Minibinder design against a Curtobacterium GIY-YIG nuclease family protein

A tyrosine on one of the target's helices, in the company of arginines and glutamates, marked the site on this GIY-YIG nuclease family protein from an unclassified Curtobacterium. All structures and binding outcomes here were computed predictions, not measurements.

Target sequence: MPLSSDERKTYRVYALVDPTNGVPYYVGQTANTLANRRQDHVRKSGNTRKGTWVRGLLSNHLEPQIVLLEELTGHRRDAYEREAYWIRKLRDEGQPLLN

Starting minibinder, 94 residues: MIEILEPSKLKINNGGIDIEVEINGEKKEKEVYFYTSEEVFEELKKKLGSEEEVYKAFFKIFKEGILEPLSINPYSDPEFDVNPKEFKEFLKKQ

Modelled complex:
């Protein structure tokens, strides 16, 4: 894959949470800072279920908060595997993830 | 089974594209993000004529690359770092 990197990087698996009660609605991973990634969600969300949720918050003068779930150093594949783990775990706990 | 559906029109969001995929018979929309420097993005925009054409080129190159992330985590929204050197070489072949 011409766009994949084999270099080890620090990845952050995170949740976007409702700012009023802390309930997680989305899990993602990023090599960026959490602050930058939250801003991406606020400014750049598409027409997915998560994007609709974010725009709903914005229309009520709220923004999603971002919470670190796990930080790891590894390859991007490792980050996707940990992202999958957290999605499964939070869903099994009854959280209303939009993923 | 994961299949990327060929859209009649790509939906541009504010930093990527929305695509439709079929995962185990179920259609889902995904947000695919492409990260590059602002300098590279503006160069590509001038060369290709519009922001929309830049994202079409990104999607054309990356669509097979989307399958691996989704095979690991079908609930992920994939993201890619655009390698400027490889992208410029791709554009020379166009």
């Amino acid at each position: 894959m011409p766009l994949s990197s084999d270099e080890r990087k620090t990845y952050r698996v995170y949740a976007l949470v409702d700012p009023t009660n802390g309930v997680p609605y989305y899990v993602g991973q990023t090599a960026n800072t959490l602050a930058n990634r939250r801003q991406d969600h606020v400014r750049k969300s598409g027409n997915t279920r998560k994007g609709t949720w974010v725009r709903g918050l914005l229309s009520n003068h709220l923004e999603p908060q971002i919470v670190l779930l796990e930080e790891l150093t590894g390859h991007r594949r490792d980050a996707y595997e940990r992202e999958a783990y957290w999605i499964r775990k939070l869903r099994d706990e009854g959280q209303p993830l939009l993923n | 089974m994961i299949e990327i559906l060929e859209p009649s029109k790509l939906k541009i969001n504010n930093g990527g594209i929305d695509i439709e995929v079929e995962i185990n018979g179920e259609k889902k929309e995904k947000e695919v993000y492409f990260y590059t420097s602002e300098e590279v993005f503006e160069e590509l925009k001038k060369k290709l004529g519009s922001e929309e054409e830049v994202y079409k080129a990104f999607f054309k190159i990356f669509k097979e690359g989307i399958l691996e992330p989704l095979s690991i985590n079908p609930y992920s929204d994939p993201e890619f770092d655009v390698n400027p050197k490889e992208f410029k070489e791709f554009l020379k072949k166009q």

Each candidate was made from the current lead, the best design up to that point, and ranked against it. Swapped residues are the binder's, and the partners they touch are the target's.

The first candidate combined Ile72Thr, Asp81Lys and Asn83Ile. Ile72, on helix 2, lay against target Arg77, Tyr80 and Glu81; Asp81, on strand 4, formed salt bridges with Lys9 and Arg76; and Asn83 grazed Pro2 and Leu3. It ranked far worse and could not be placed reliably. A lysine facing positive partners and a smaller, polar residue at 72 were both plausible causes.

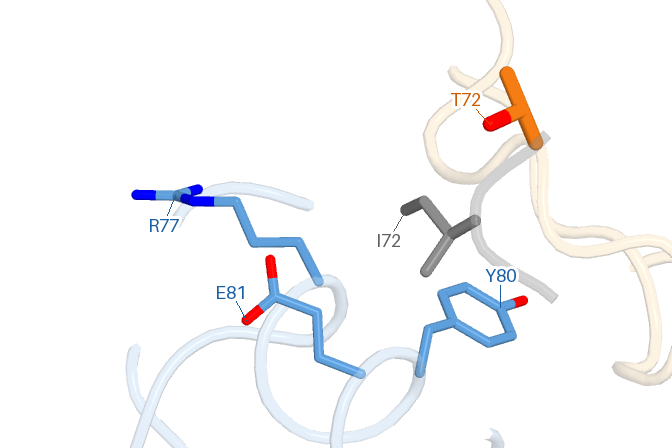
Ile72Thr beside target Arg77, Tyr80 and Glu81, with the old side chain gray, the new one orange and target residues blue. In every panel, a dashed line is a polar contact in that particular model; the description keeps to bonds found in a majority of the models.

Tyr75Trp enlarged a loop residue that rested on target Ile87, Arg91 and Asn99, its backbone hydrogen-bonded to Asn99. This ranked better and became the current lead. Tryptophan kept those contacts and reached Arg88, and the broader ring probably outweighed a hydrogen bond lost between binder Asn14 and target Arg43.

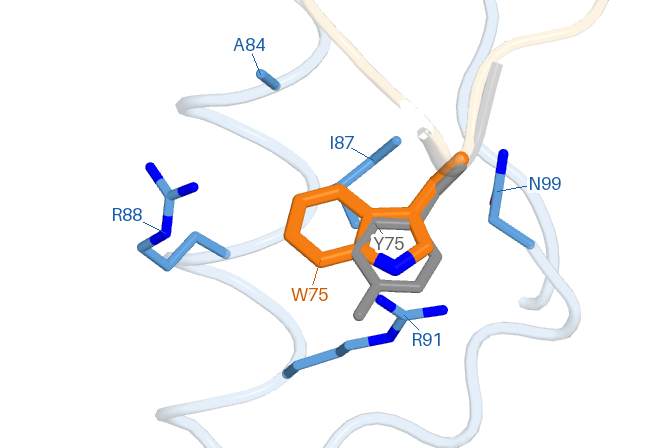
Tyr75Trp with target Ile87, Arg88, Arg91 and Asn99.

On strand 3, Glu31Arg replaced a residue that touched target Lys44, hydrogen-bonded to Thr48 and paired with Lys50. The swap ranked far worse, leaving no dependable model of the complex. Turning the attraction to Lys50 into repulsion was the likely reason.

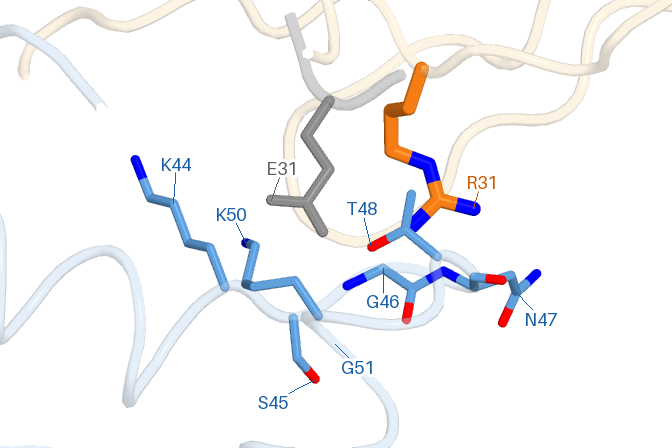
Glu31Arg near target Lys44, Thr48 and Lys50.

Ile72His, Ser76Gln, Asp81Thr and Glu86Pro came together. Ile72 sat on the target's Tyr80 helix, Ser76 hydrogen-bonded to Glu83, Asp81 paired with Lys9 and Arg76, and Glu86 touched Leu3. The candidate ranked far worse, and its position on the target was uncertain. Lost charge pairing, poorer packing or a proline in binder helix 3 could each have contributed.

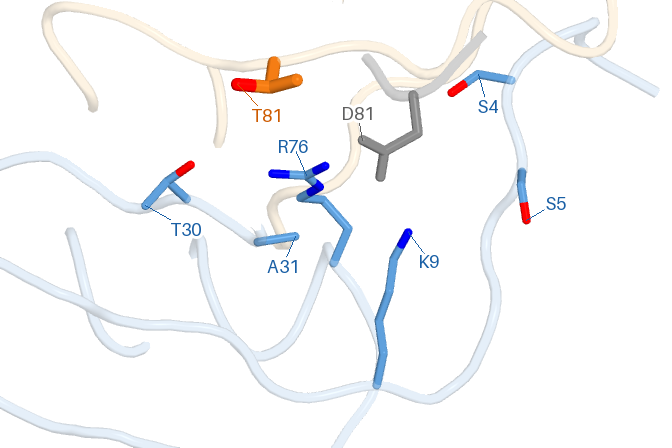
Asp81Thr, laid onto the earlier design's pose, with target Ser4, Lys9 and Arg76.

Next were Leu5Gly, Gly15Asn and Pro69Ala. Loop residues Leu5 and Gly15 had no lasting partners, while Pro69, on helix 2, met target Tyr80. Ranking better, this set was carried forward. Ala69 still met Tyr80, Asn15 hydrogen-bonded to Asp40, and binder Ile61 gained a backbone bond to target Met1 as some packing on Leu3 disappeared. The new bonds may have helped, as may removing a proline from a helix.

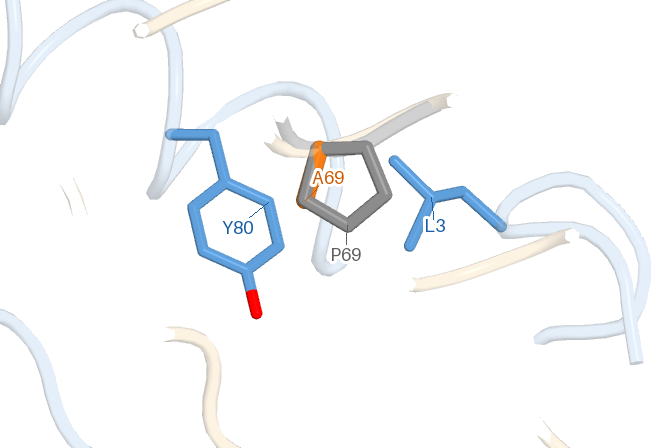
Pro69Ala with target Leu3 and Tyr80.

Another candidate carried Phe62Tyr, Asn73Thr, Glu79Trp and Phe80Trp. Phe62 touched target Met1, Asn73 hydrogen-bonded to Glu83, Glu79 on strand 4 bridged Arg37 and Arg76, and Phe80 only skimmed the surface. It ranked far worse. Trp79 spread over target Tyr11, Gln29 and their neighbours, and Trp80 met Leu3 and Arg76, but the added packing apparently could not replace Glu79's salt bridges and Asn73's hydrogen bond.

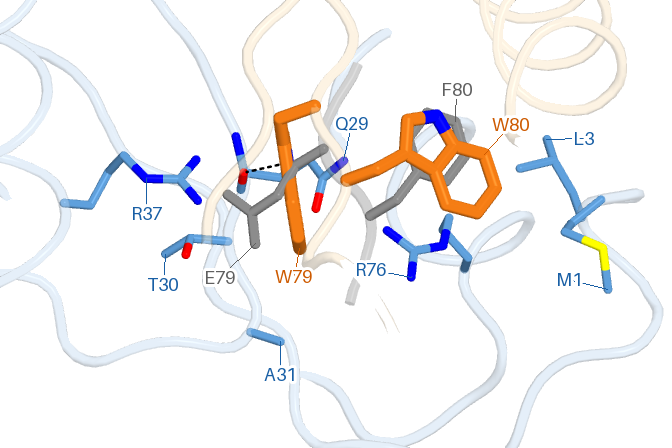
Glu79Trp and Phe80Trp among target Leu3, Gln29, Arg37 and Arg76.

Glu86Asp shortened a helix 3 side chain lying against target Met1. It ranked about the same and was not kept. Aspartate preserved both the charge and the contact, which suggested that the extra length mattered little.

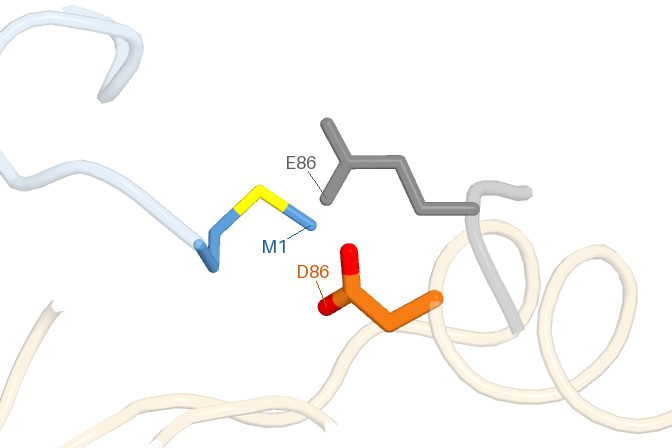
Glu86Asp beside target Met1.

Tyr33Ala, Ala69Asp and Asp77Gln followed. Tyr33, on strand 3, covered target Arg37, Asp40 and Lys44, Ala69 touched Tyr80, and Asp77 hydrogen-bonded to Tyr26. Together they ranked far worse. Ala33 scarcely reached Arg37, and Gln77 touched Tyr26 without bonding. Those losses perhaps outweighed Asp69's new salt bridge to Arg76 and hydrogen bond to Tyr80.

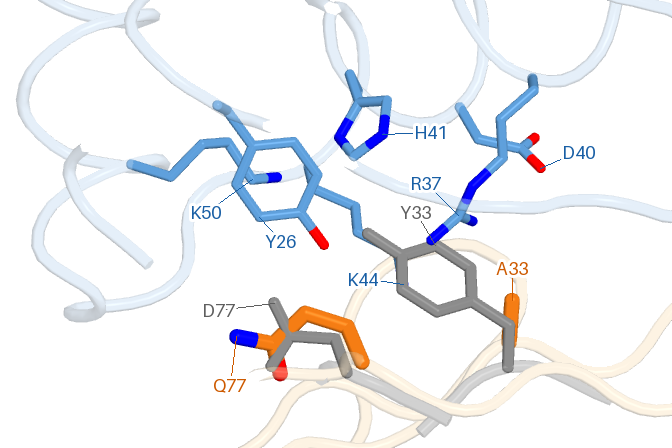
Tyr33Ala and Asp77Gln with target Tyr26, Arg37, Asp40 and Lys44.

Lys11Asp, Gly16Ser and Glu29Lys were joined by the reversion Trp75Tyr. Lys11 and Gly16 had little or no contact, Glu29 met target Asn47 and the Thr48 backbone, and Trp75 rested on Ile87, Arg91 and Asn99. The result ranked better, and all four swaps entered the current lead. Tyr75 kept the same partners, Lys29 stayed on Asn47, and binder Asn14 settled against target Asp40 and Lys44. That closer fit may have helped, but no single swap could be credited, so tyrosine was not shown to beat tryptophan.

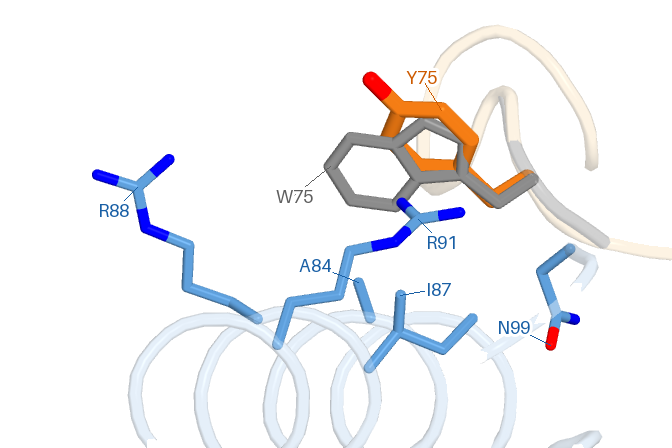
Trp75Tyr with target Ile87, Arg88, Arg91 and Asn99.

Lys29Tyr, Asn73Leu and Glu86Gln altered residues that respectively touched target Asn47, bonded to Glu83, and lay against Met1 and Leu3. This candidate ranked far worse. Tyr29 added contact with Thr48, Gln86 let go of the target, and Leu73 pressed on Glu83. A hydrocarbon in place of a hydrogen-bond donor beside that carboxylate was a likely cost.

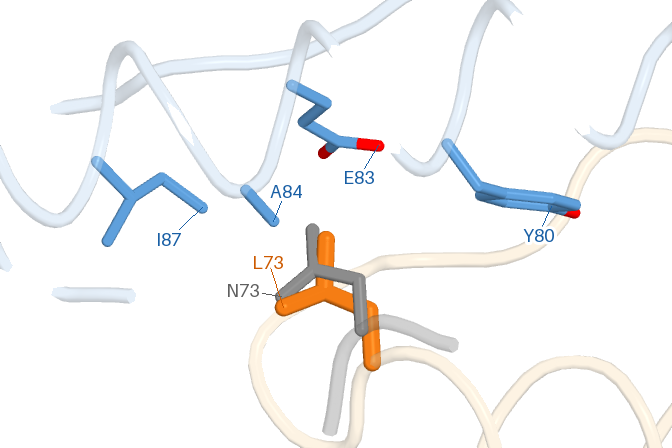
Asn73Leu near target Tyr80, Glu83 and Ala84.

Then came Asn13Val, Tyr75Val, Asp81Glu and Glu86Ala. Asn13 lined the target loop from Lys44 to Gly46, Tyr75 covered Ile87, Arg91 and Asn99, Asp81 paired with Lys9 and Arg76, and Glu86 met Met1 and Leu3. The combination ranked worse. Val13 lost the loop, Val75 lost Arg91, Glu81 lost Arg76 and Ala86 lost Leu3, so the cost may have been shared.

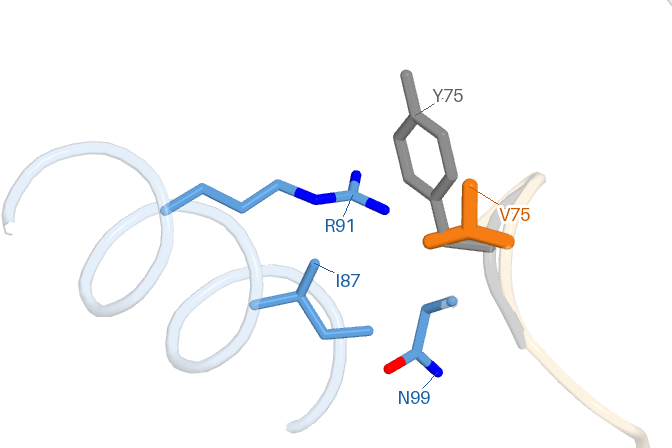
Tyr75Val with target Ile87, Arg91 and Asn99.

Asn14Asp, Asn73Arg, Glu79Tyr and Phe87Ser were tried as a set. Asn14 hydrogen-bonded to target Asp40 and Asn73 to Glu83, Glu79 bridged Arg37 and Arg76, and Phe87 had no regular partner. It ranked far worse. Asp14 put negative charge beside Asp40, Arg73 touched only Ala84, and Tyr79 kept backbone bonds but no salt bridges, all plausible liabilities.

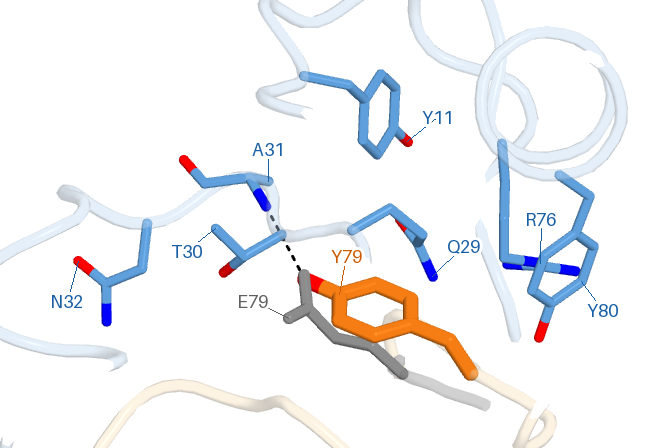
Glu79Tyr among target Gln29, Thr30, Arg76 and Tyr80.

Lys30Phe changed a strand 3 residue that just brushed target Thr48. It ranked roughly level with the current lead, which stayed. Phenylalanine made the same faint contact, consistent with a peripheral position.

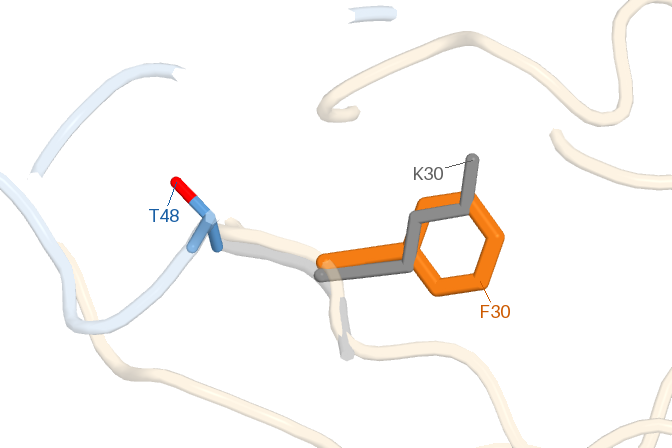
Lys30Phe beside target Thr48.

The next candidate held Asn14Asp, Ala69Glu and Tyr75Phe. Asn14 bonded to target Asp40 and the Lys44 backbone, Ala69 touched Tyr80, and Tyr75 covered Ile87, Arg91 and Asn99. These swaps ranked far worse. Phe75 kept the tyrosine's contacts, so suspicion fell on the acids: Asp14 traded its bonds for a salt bridge to Arg43, and Glu69 approached the like-charged Glu83.

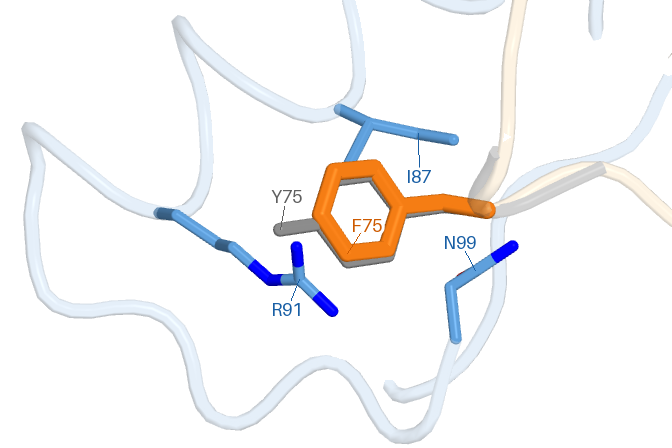
Tyr75Phe with target Ile87, Arg91 and Asn99.

Lys29Arg, Glu31Asp, Phe62Glu and Phe87Gln were combined. Lys29 touched target Asn47, Glu31 held the Gly46 backbone and Lys50, Phe62 lay on Leu3, and Phe87 had no steady partner. The design ranked far worse. Arg29 moved to Thr48, Asp31 kept Lys50 but lost Gly46, and Glu62 left Leu3 to bond with Ser4. The shorter acid or the loss of aromatic bulk could have been responsible.

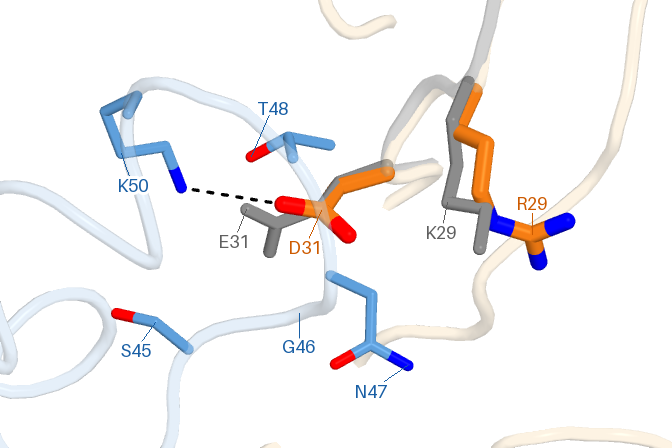
Glu31Asp and Lys29Arg with target Gly46, Asn47, Thr48 and Lys50.

Phe62Leu, on its own, replaced the helix 2 ring that lay on target Leu3. It ranked far worse. Leucine still touched Leu3, so the contacts did not explain the drop.

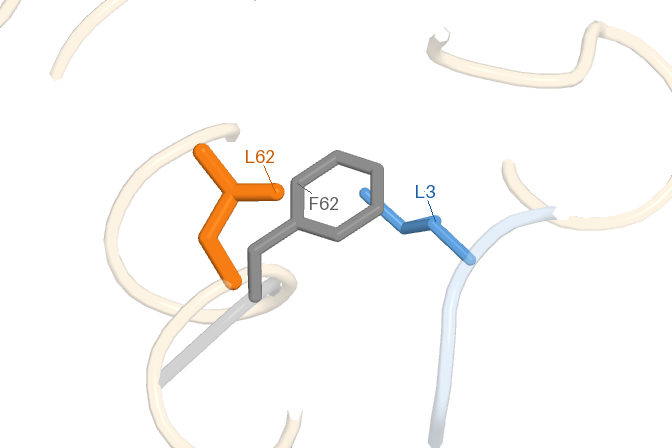
Phe62Leu beside target Leu3.

Lys29Gln, Glu31Lys, Glu79Gln and Phe90Tyr made up another candidate. Lys29 touched target Asn47, Glu31 paired with Lys50, Glu79 bridged Arg37 and Arg76, and Phe90 made no lasting contact. This ranked far worse. Gln29 lost its partner, Lys31 merely touched Thr48, and Gln79 formed hydrogen bonds, including to Arg37, but no salt bridges. Lost charge pairing was again the likeliest explanation.

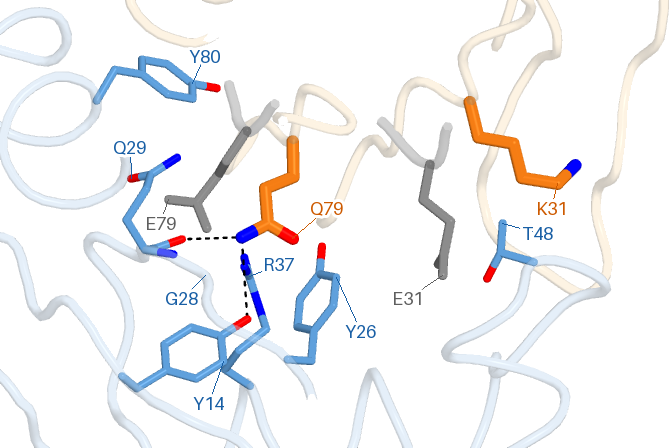
Glu79Gln and Glu31Lys with target Tyr14, Gln29, Arg37 and Thr48.

The best design overall was the ninth candidate, which ranked far better than the start and had a confidently predicted interface. It carried Leu5Gly, Lys11Asp, Gly15Asn, Gly16Ser, Glu29Lys and Pro69Ala, with position 75 back at tyrosine.

Final sequence: MIEIGEPSKLDINNNSIDIEVEINGEKKKKEVYFYTSEEVFEELKKKLGSEEEVYKAFFKIFKEGILEALSINPYSDPEFDVNPKEFKEFLKKQ

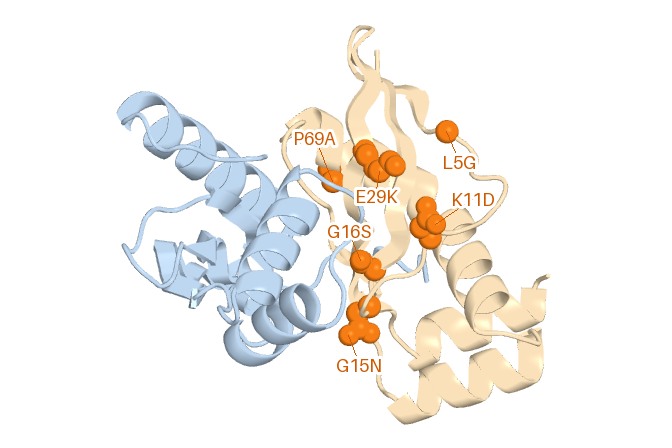
The whole final complex, with the target pale blue, the binder pale orange and side chains that differ from the start as orange spheres.

The predictions favored binder acids facing the target's basic residues: Glu31 at Lys50, Glu79 at Arg37 and Arg76, and Asp81 at Lys9 and Arg76. Opposite the target's acids they favored neutral hydrogen-bond donors, with Asn14 and Asn15 at Asp40, and Asn73 and Ser76 at Glu83. Packing came from binder Ala69 and Ile72 on target Tyr80, Tyr33 on Arg37, Phe62 on Leu3, and tyrosine or tryptophan at 75 on Ile87 and Arg91. Single swaps supported the preferences at binder positions 31, 62 and 75 and showed some tolerance at 30 and 86, while the rest were inferred from grouped swaps. The predictions disfavored reversing or neutralizing the paired acids, adding negative charge beside target Asp40 or Glu83, and trimming the binder's interface rings.